# Fitting a helical minibinder to dihydrofolate reductase

The cleft of dihydrofolate reductase mixes oily surfaces with hydroxyl groups and charged side chains. A helix lying across it has to complement that uneven chemistry while paying for the water it strips from polar groups. Here a 70-residue minibinder was varied against this site. The structures and binding effects described, however reasonable they look, were computed and never measured.

Target sequence: MISFHLARADNGVIGVDGRLPWHLPADLKRFKAQTMGKPMIMGRKTFESFPSPLPGRRHIVLTRDAAWRRDGAEVATSVDAALALAGEGDVAVIGGAEIFALFLPLADRIELTEVHLSPGGDATVPPFGPEWRETAREDHPADGDRPAHSFVTLERRA

Starting binder sequence: NIEAQNARDRAEIPQVRRQMALARRMYAAAARRGAGDEDIREHMYWFSIFLWIMGEHLKDVQRELRERNQ

This is the structural model for those sequences.
């Protein structure tokens, strides 16, 4: 019902400073397919990263500032208010970190993209806590300039 | 109505292009800010999501406009 959608490198980095982030069209395609038609819950910082709302999806913005308004955003000031706006059905939580922390106790599923950049260290994506079980994994080898990556589904243990 | 849909699609194309150009400038400005800033890295990820999704949307709009007017 409530799912997280995020990508990170093996050392927890999303992008490389001073360089382009990885170029993974397969991840972007998966993100689009997994969020299309669902309300997306996010923080202001994430929403303000979009010059305009993404087509085909509702944008629910969780913020402490009840007076904040922007075209294309449905505003909530609490977790419960954001879920009430989302309604019944599947809900995508897309971040950032503070929003993930607020929703983590309620999340049912994590759709994680692990980007396997190999800087010479063994730092892997830190596991979510023991209450999370990996239920699916698709490993993809490096292809040209595109790094190896894995699409991972984690589900909360009963 | 075909004519109304064509007008909406034709008006949307330059708007999407302007938003993608804005996202590219925001990405470049973030990259100039420098290494090690976690907020910058998060913004760069969302800029790439935006650019890819809007690029695919633009292709869809242009394709539908062409097919509708064959």
């Amino acid at each position: 019902m409530i799912s997280f959608h995020l990508a990170r490198a093996d050392n927890g980095v999303i992008g490389v400073d001073g360089r382009l982030p990885w170029h993974l069209p397969a991840d972007l395609k998966r993100f689009k397919a997994q969020t299309m038609g669902k309300p997306m819950i996010m923080g202001r910082k994430t929403f303000e990263s979009f010059p305009s709302p993404l087509p085909g999806r509702r944008h629910i913005v969780l913020t402490r500032d009840a007076a904040w308004r922007r075209d294309g955003a449905e505003v909530a000031t609490s977790v419960d208010a954001a879920l009430a706006l989302a309604g019944e059905g599947d809900v995508a939580v897309i971040g950032g970190a503070e929003i993930f922390a607020l929703f983590l106790p309620l999340a049912d599923r994590i759709e994680l993209t692990e980007v396997h950049l190999s800087p010479g260290g063994d730092a892997t994506v830190p596991p979510f806590g023991p209450e999370w079980r990996e239920t699916a994994r698709e490993d993809h080898p490096a292809d040209g300039d595109r790094p190896a990556h894995s699409f991972v589904t984690l589900e909360r243990r009963a | 109505n075909i004519e109304a849909q064509n007008a909406r699609d034709r008006a949307e194309i330059p708007q999407v292009r302007r938003q993608m150009a804005l996202a590219r400038r925001m990405y470049a400005a973030a990259a100039r800010r420098g290494a090690g800033d976690e907020d910058i890295r998060e913004h760069m990820y969302w800029f790439s999501i935006f650019l890819w999704i809007m690029g695919e949307h633009l292709k869809d709009v242009q394709r539908e406009l062409r097919e509708r007017n064959q």

The binder's second helix supplied most of the starting interface, with the first helix alongside it. Each variant was built from and compared with the parent sequence, meaning the best design up to that point.

## The cleft and its flanks

E42Q removed the charge from a second-helix glutamate that hydrogen-bonded to target T46. In silico, the variant's affinity was on par with the parent sequence, which was retained. Its placement was uncertain, so the fate of the hydrogen bond was unknown, but the charge seemed dispensable.

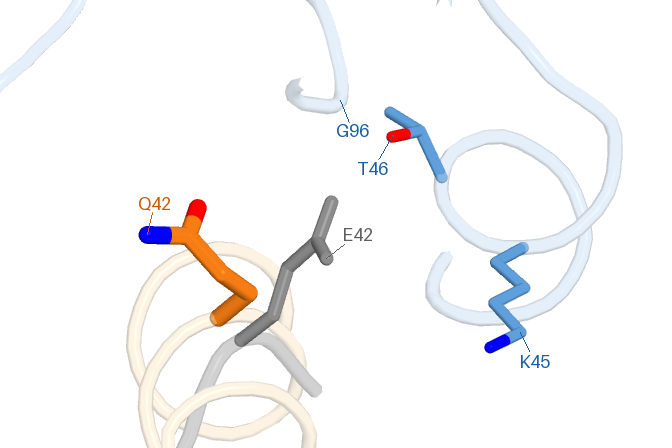
E42Q near target K45, T46 and G96, with the old side chain in gray, the new one in orange and target residues in blue. These views use one predicted model apiece and draw its polar contacts as dashes; a bond that most other predictions lack is treated as absent in the text.

W46S and W52D replaced both tryptophans of the second helix. Binder W46 had lain among target F31, T46, S49, F50 and I94, and binder W52 against target P25, L28, K29 and K32. With both mutations in place, the target was predicted to be engaged worse than by the parent sequence. No reliable bound structure emerged. Losing so much nonpolar surface was a likely cause, though the cost could not be divided between the positions.

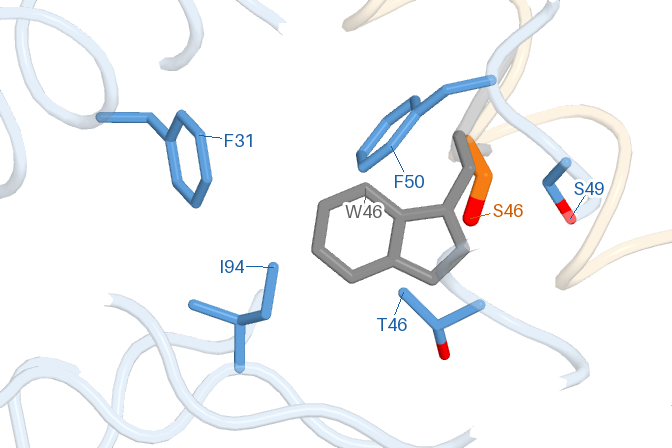
W46S, with the variant laid onto the earlier design's pose, among target F31, T46, S49, F50 and I94.

Y27F took the hydroxyl from a first-helix ring touching target L20, while M44L changed a second-helix residue resting on target R19. I'd call the pair neutral for predicted binding, and it was not kept. Binder F27 still met target L20, binder L44 had no consistent partner, and binder M26 reached target P51. Small gains and losses may have cancelled.

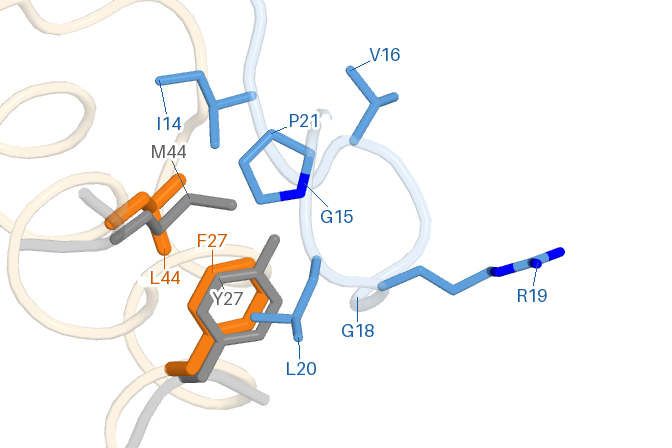
Y27F and M44L beside the target loop containing G18, R19, L20 and P21.

R41V put a short, branched residue in place of a second-helix arginine that lay against target G15. Computed affinity stayed level with the parent sequence. The variant's geometry was unresolved, but the arginine's length and charge appeared to add little.

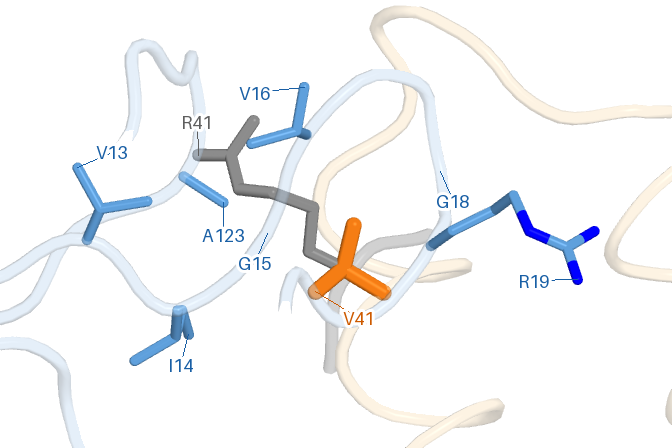
R41V near target I14, G15, V16 and R19.

Q19V altered a first-helix glutamine that leaned on target P51 and S52. With valine there, modelled engagement was weaker than for the parent sequence. The new contacts could not be trusted. Valine may have lacked the reach or polarity to suit this loop, and it is also a poorer helix former.

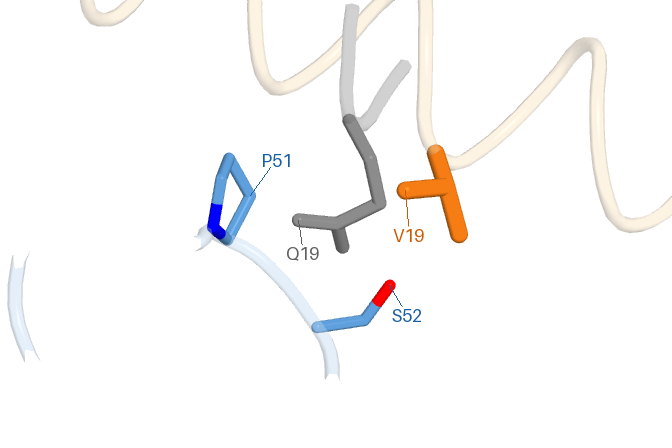
Q19V beside target P51 and S52.

E42T shortened the binder's hydrogen-bond partner for target T46, and I53M changed a second-helix isoleucine set against target F31, K32 and L54. I'd call this combination a loser for predicted binding. Flexible methionine might have filled the isoleucine's space less well, but without a dependable structure or separate variants, neither mutation could be blamed.

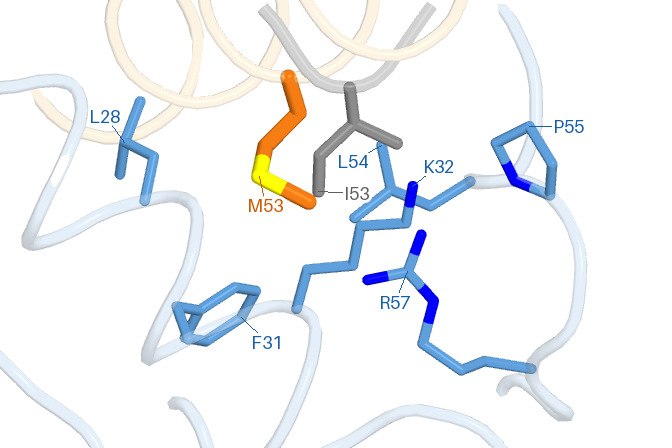
I53M among target L28, F31, K32, L54, P55 and R57.

Y27F returned at the contact with target L20, now with F47R, which replaced a second-helix ring lying on target S49. In silico, affinity matched that of the parent sequence, still the starting design. The binding mode was uncertain, although tolerance of so different a residue suggested that binder position 47 did not need a ring.

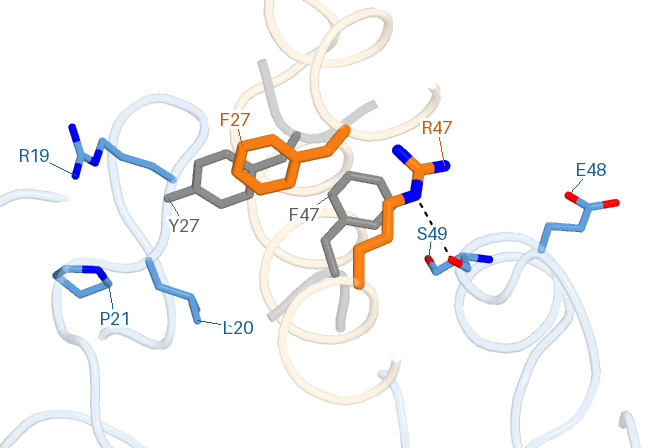
Y27F and F47R near target R19, L20, P21, E48 and S49.

## The target helix from L28 to K32 and the facing loop

W52Y placed a smaller aromatic residue where the binder's tryptophan had covered target P25, L28, K29 and K32. With tyrosine in place, the target was predicted to be engaged far better, and this variant became the parent sequence.

Binder Y52 kept target L28, K29 and K32 but left P25. Nearby, binder S48 gained target L28, and binder I53 gained target P55 and R57. Farther away, binder D39 stopped packing against target K45, and binder E42 lost its hydrogen bond to target T46. The smaller ring plausibly let this end of the helix settle closer while still covering the lysines' hydrocarbon stems.

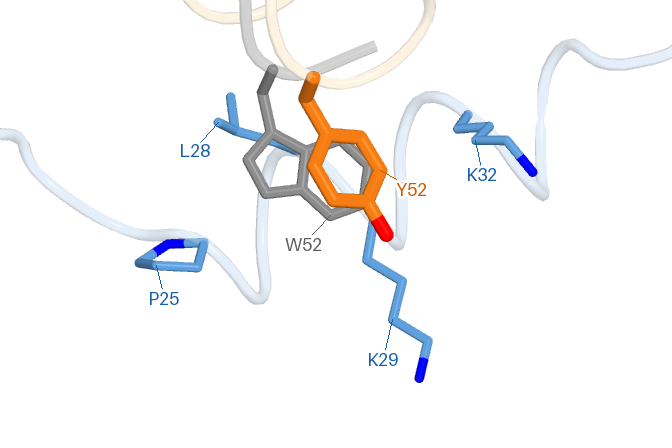
W52Y against target P25, L28, K29 and K32.

Y52S kept a hydroxyl but removed the ring that spanned target L28, K29 and K32. I'd call it a heavy loser for predicted binding. Serine reached only target L28, which binder S48 no longer touched. New contacts from binder R41 to target G15 and binder H43 to target K45 apparently could not make up for uncovering K29 and K32 on the target.

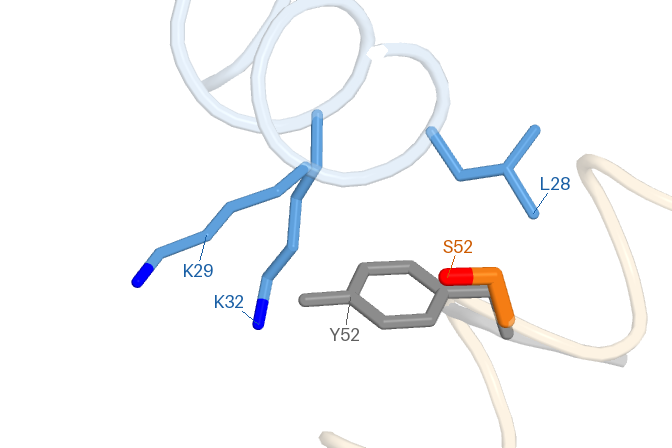
Y52S beside target L28, K29 and K32.

I53F enlarged the binder residue nestled among target F31, K32, L54, P55 and R57. Computed affinity declined sharply relative to the parent sequence. The variant could not be placed with confidence, but a rigid ring may have been too bulky for a recess that isoleucine already filled.

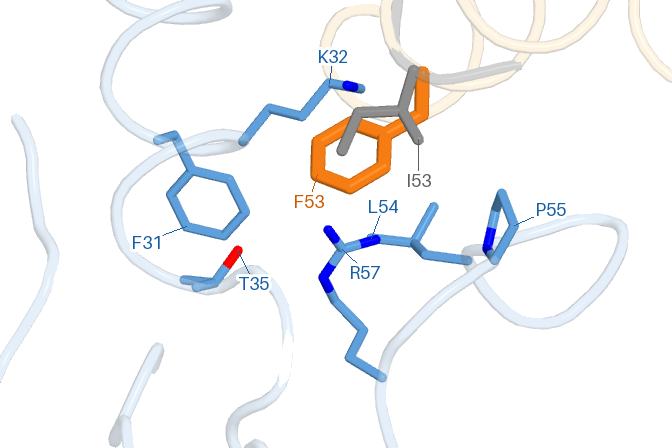
I53F among target F31, K32, T35, L54, P55 and R57.

Y52M offered a flexible nonpolar chain in place of the ring on target L28, K29 and K32. With methionine there, modelled engagement was far worse than for the parent sequence. Like serine, it held only target L28. Binder H43 gained target K45, but binder Q19, S48 and I53 lost target P51, L28 and R57, respectively. The position seemed to need tyrosine's shape, and perhaps its hydroxyl, beyond simple hydrophobicity.

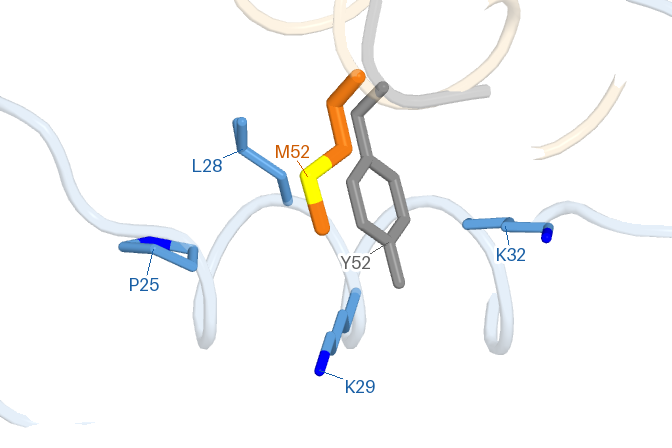
Y52M near target P25, L28, K29 and K32.

S48F enlarged a binder serine next to target L28, while F50M removed the binder ring lying against target F50, P51, S52 and L54. I'd call the pair a loser by a wide margin in the predictions. No trustworthy arrangement was obtained. Crowding at the first position, lost aromatic packing at the second, or both could have been responsible.

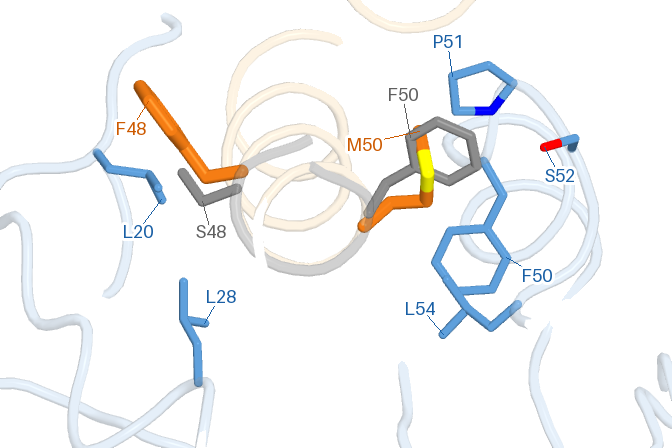
F50M and S48F with target L20, L28, F50, P51, S52 and L54.

## Around target S49, F50 and P51

F47I exchanged the binder ring on target S49 for a branched aliphatic side chain. In silico, affinity improved over the parent sequence, and F47I was carried forward with W52Y. The isoleucine only grazed target S49, so its own contacts did not explain the gain. However, binder M26 now lay against target S49 and P51, and binder H43 against target S49, suggesting that the smaller residue made room for its neighbors.

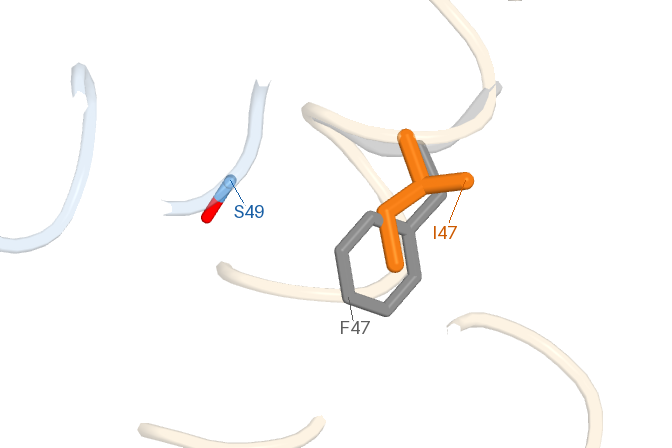
F47I beside target S49.

Y45F removed the hydroxyl from a binder tyrosine that touched target A7 and hydrogen-bonded to target D27. It came with F50I, at the binder ring against target F50, P51, S52 and L54. With both in place, predicted engagement was far worse than for the parent sequence, and the complex was poorly defined. Phenylalanine cannot form that hydrogen bond and isoleucine lacks a flat face, but this variant could not separate the two costs.

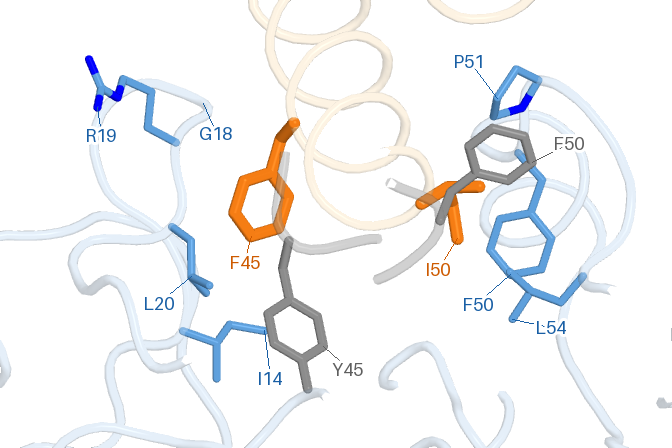
F50I and Y45F with target I14, R19, L20, F50, P51 and L54.

I47V trimmed a carbon from the binder residue that skimmed target S49. I'd call it neutral for predicted binding, so isoleucine stayed. Valine made contact with target S49, while binder S48 lost target L28. Either compact, branched side chain seemed adequate here.

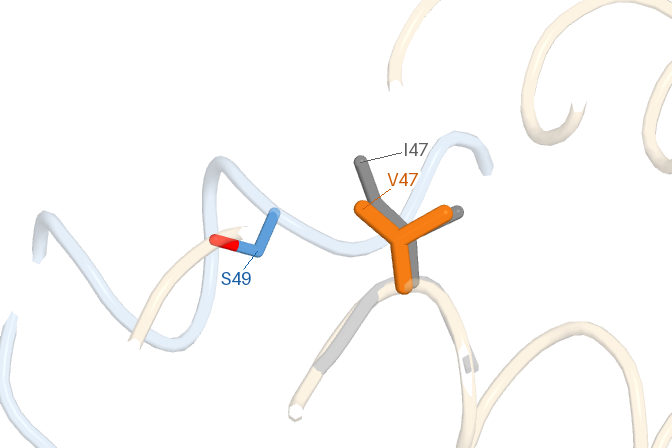
I47V beside target S49.

Q19D introduced an acid where the binder's glutamine touched target S52, and W46F shrank the ring among target F31, T46, S49, F50 and I94. Computed affinity rose above that of the parent sequence, and both mutations were kept.

Binder D19 rested on target P51 and hydrogen-bonded to target S52, whose hydroxyl is a natural partner for a carboxylate. Binder F46 retained target T46, F50 and I94. Binder I47 settled onto target S49, while binder Y27 and I49 lost target L20 and L28, respectively. The new hydrogen bond, an easier fit for the smaller ring, or both may have helped; neither mutation was tried alone.

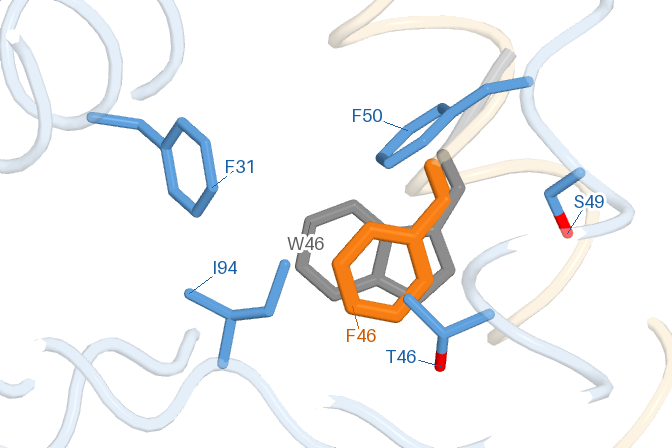
W46F among target F31, T46, S49, F50 and I94.

## Polar contacts at target K45 and D27

D39S removed the second-helix carboxylate that formed a salt bridge with target K45. With serine in place, the target was predicted to be engaged about as well as by the parent sequence, which was retained. Serine found no lasting partner. The bridge probably contributed little, as is common where water competes for both charges.

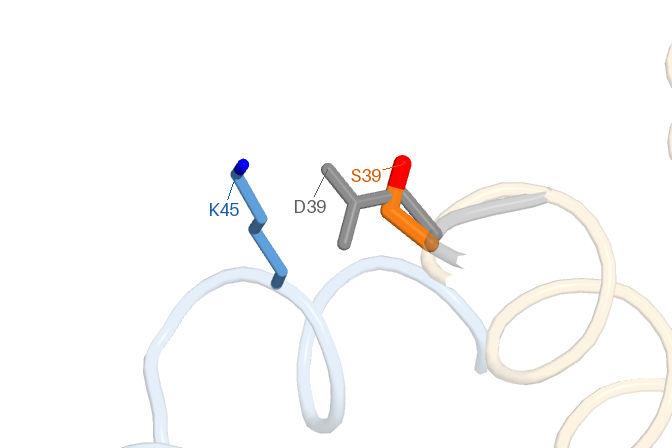
D39S near target K45.

Y45N put a short amide in place of the binder tyrosine that reached target A7 and D27. I'd call it neutral for modelled binding, and it was not adopted. Asparagine made no persistent contact, and binder R41 lost target P21. The tyrosine's hydrogen bond may only have repaid the cost of shedding water. This also cast suspicion on F50I in the earlier pairing with Y45F, without proving it responsible.

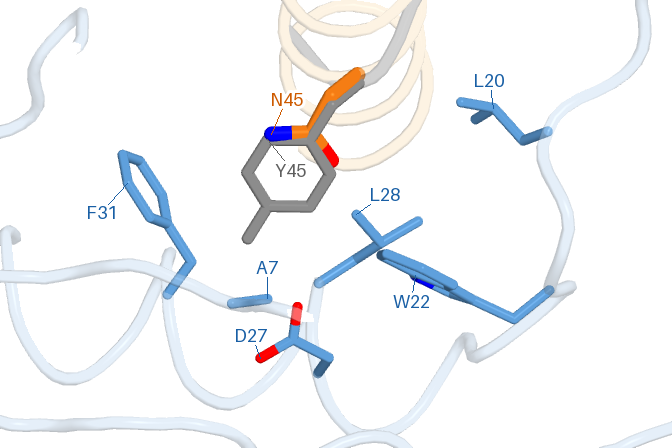
Y45N among target A7, L20, W22, D27, L28 and F31.

Y45N was then combined with S48I, removing the same ring from target A7 and D27 while enlarging the binder serine beside target L28. In silico, affinity was comparable to the parent sequence, and neither mutation was kept. Binder N45 brushed target L20, binder I48 held target L28, and binder E42 hydrogen-bonded to the backbone of target A97. Binder R41 and M44 lost target P21 and R19, respectively, perhaps offsetting any gain.

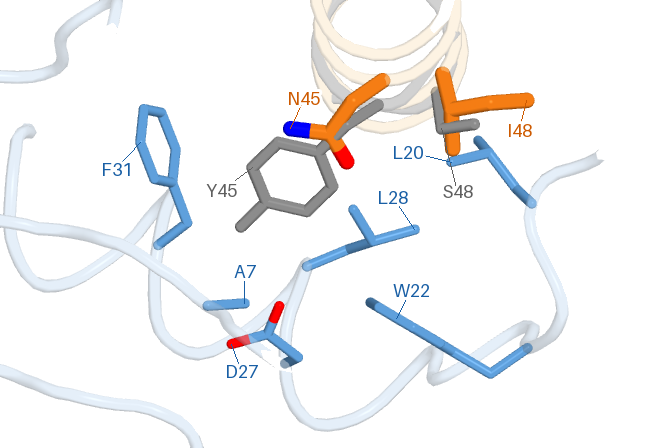
Y45N and S48I among target A7, L20, W22, D27, L28 and F31.

## The whole interface

The best design carried Q19D, W46F, F47I and W52Y. It was predicted to bind far better than the start, and its interface was modelled with confidence.

Final binder sequence: NIEAQNARDRAEIPQVRRDMALARRMYAAAARRGAGDEDIREHMYFISIFLYIMGEHLKDVQRELRERNQ

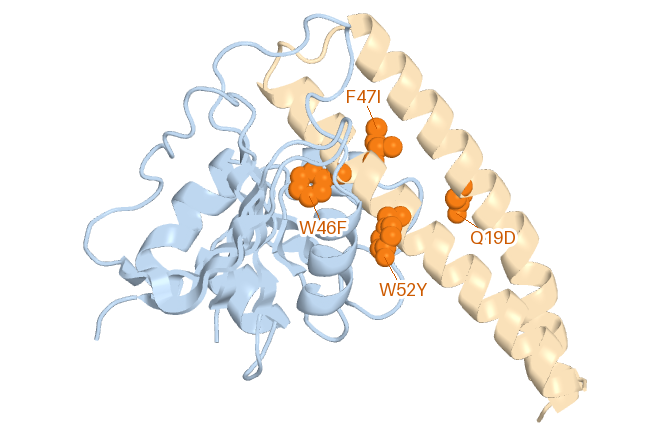
The final complex, with the target in pale blue, the binder in pale orange and side chains that differ from the start as orange spheres.

The predictions favored a largely nonpolar helical face with carefully sized side chains. The clearest preferences were tyrosine at binder position 52, across target L28, K29 and K32, and isoleucine at binder position 53, between target F31 and the L54 to R57 loop. Binder position 47 did best with isoleucine or valine beside target S49. Binder F46 in the cleft and binder D19 at target S52 were favored as a pair. Binder F50 looked worth keeping against target F50 to L54, although it was only changed alongside other residues.

The predictions argued against tryptophan, serine or methionine at binder position 52, phenylalanine at 53, valine at 19, and stripping the rings from 46 and 52 together. Binder D39, R41, E42 and Y45 could each be replaced with little computed effect. Overall, the modelled target rewarded a close fit against its L28 to K32 helix and the segment from S49 to R57 more than sheer bulk or polar contacts elsewhere.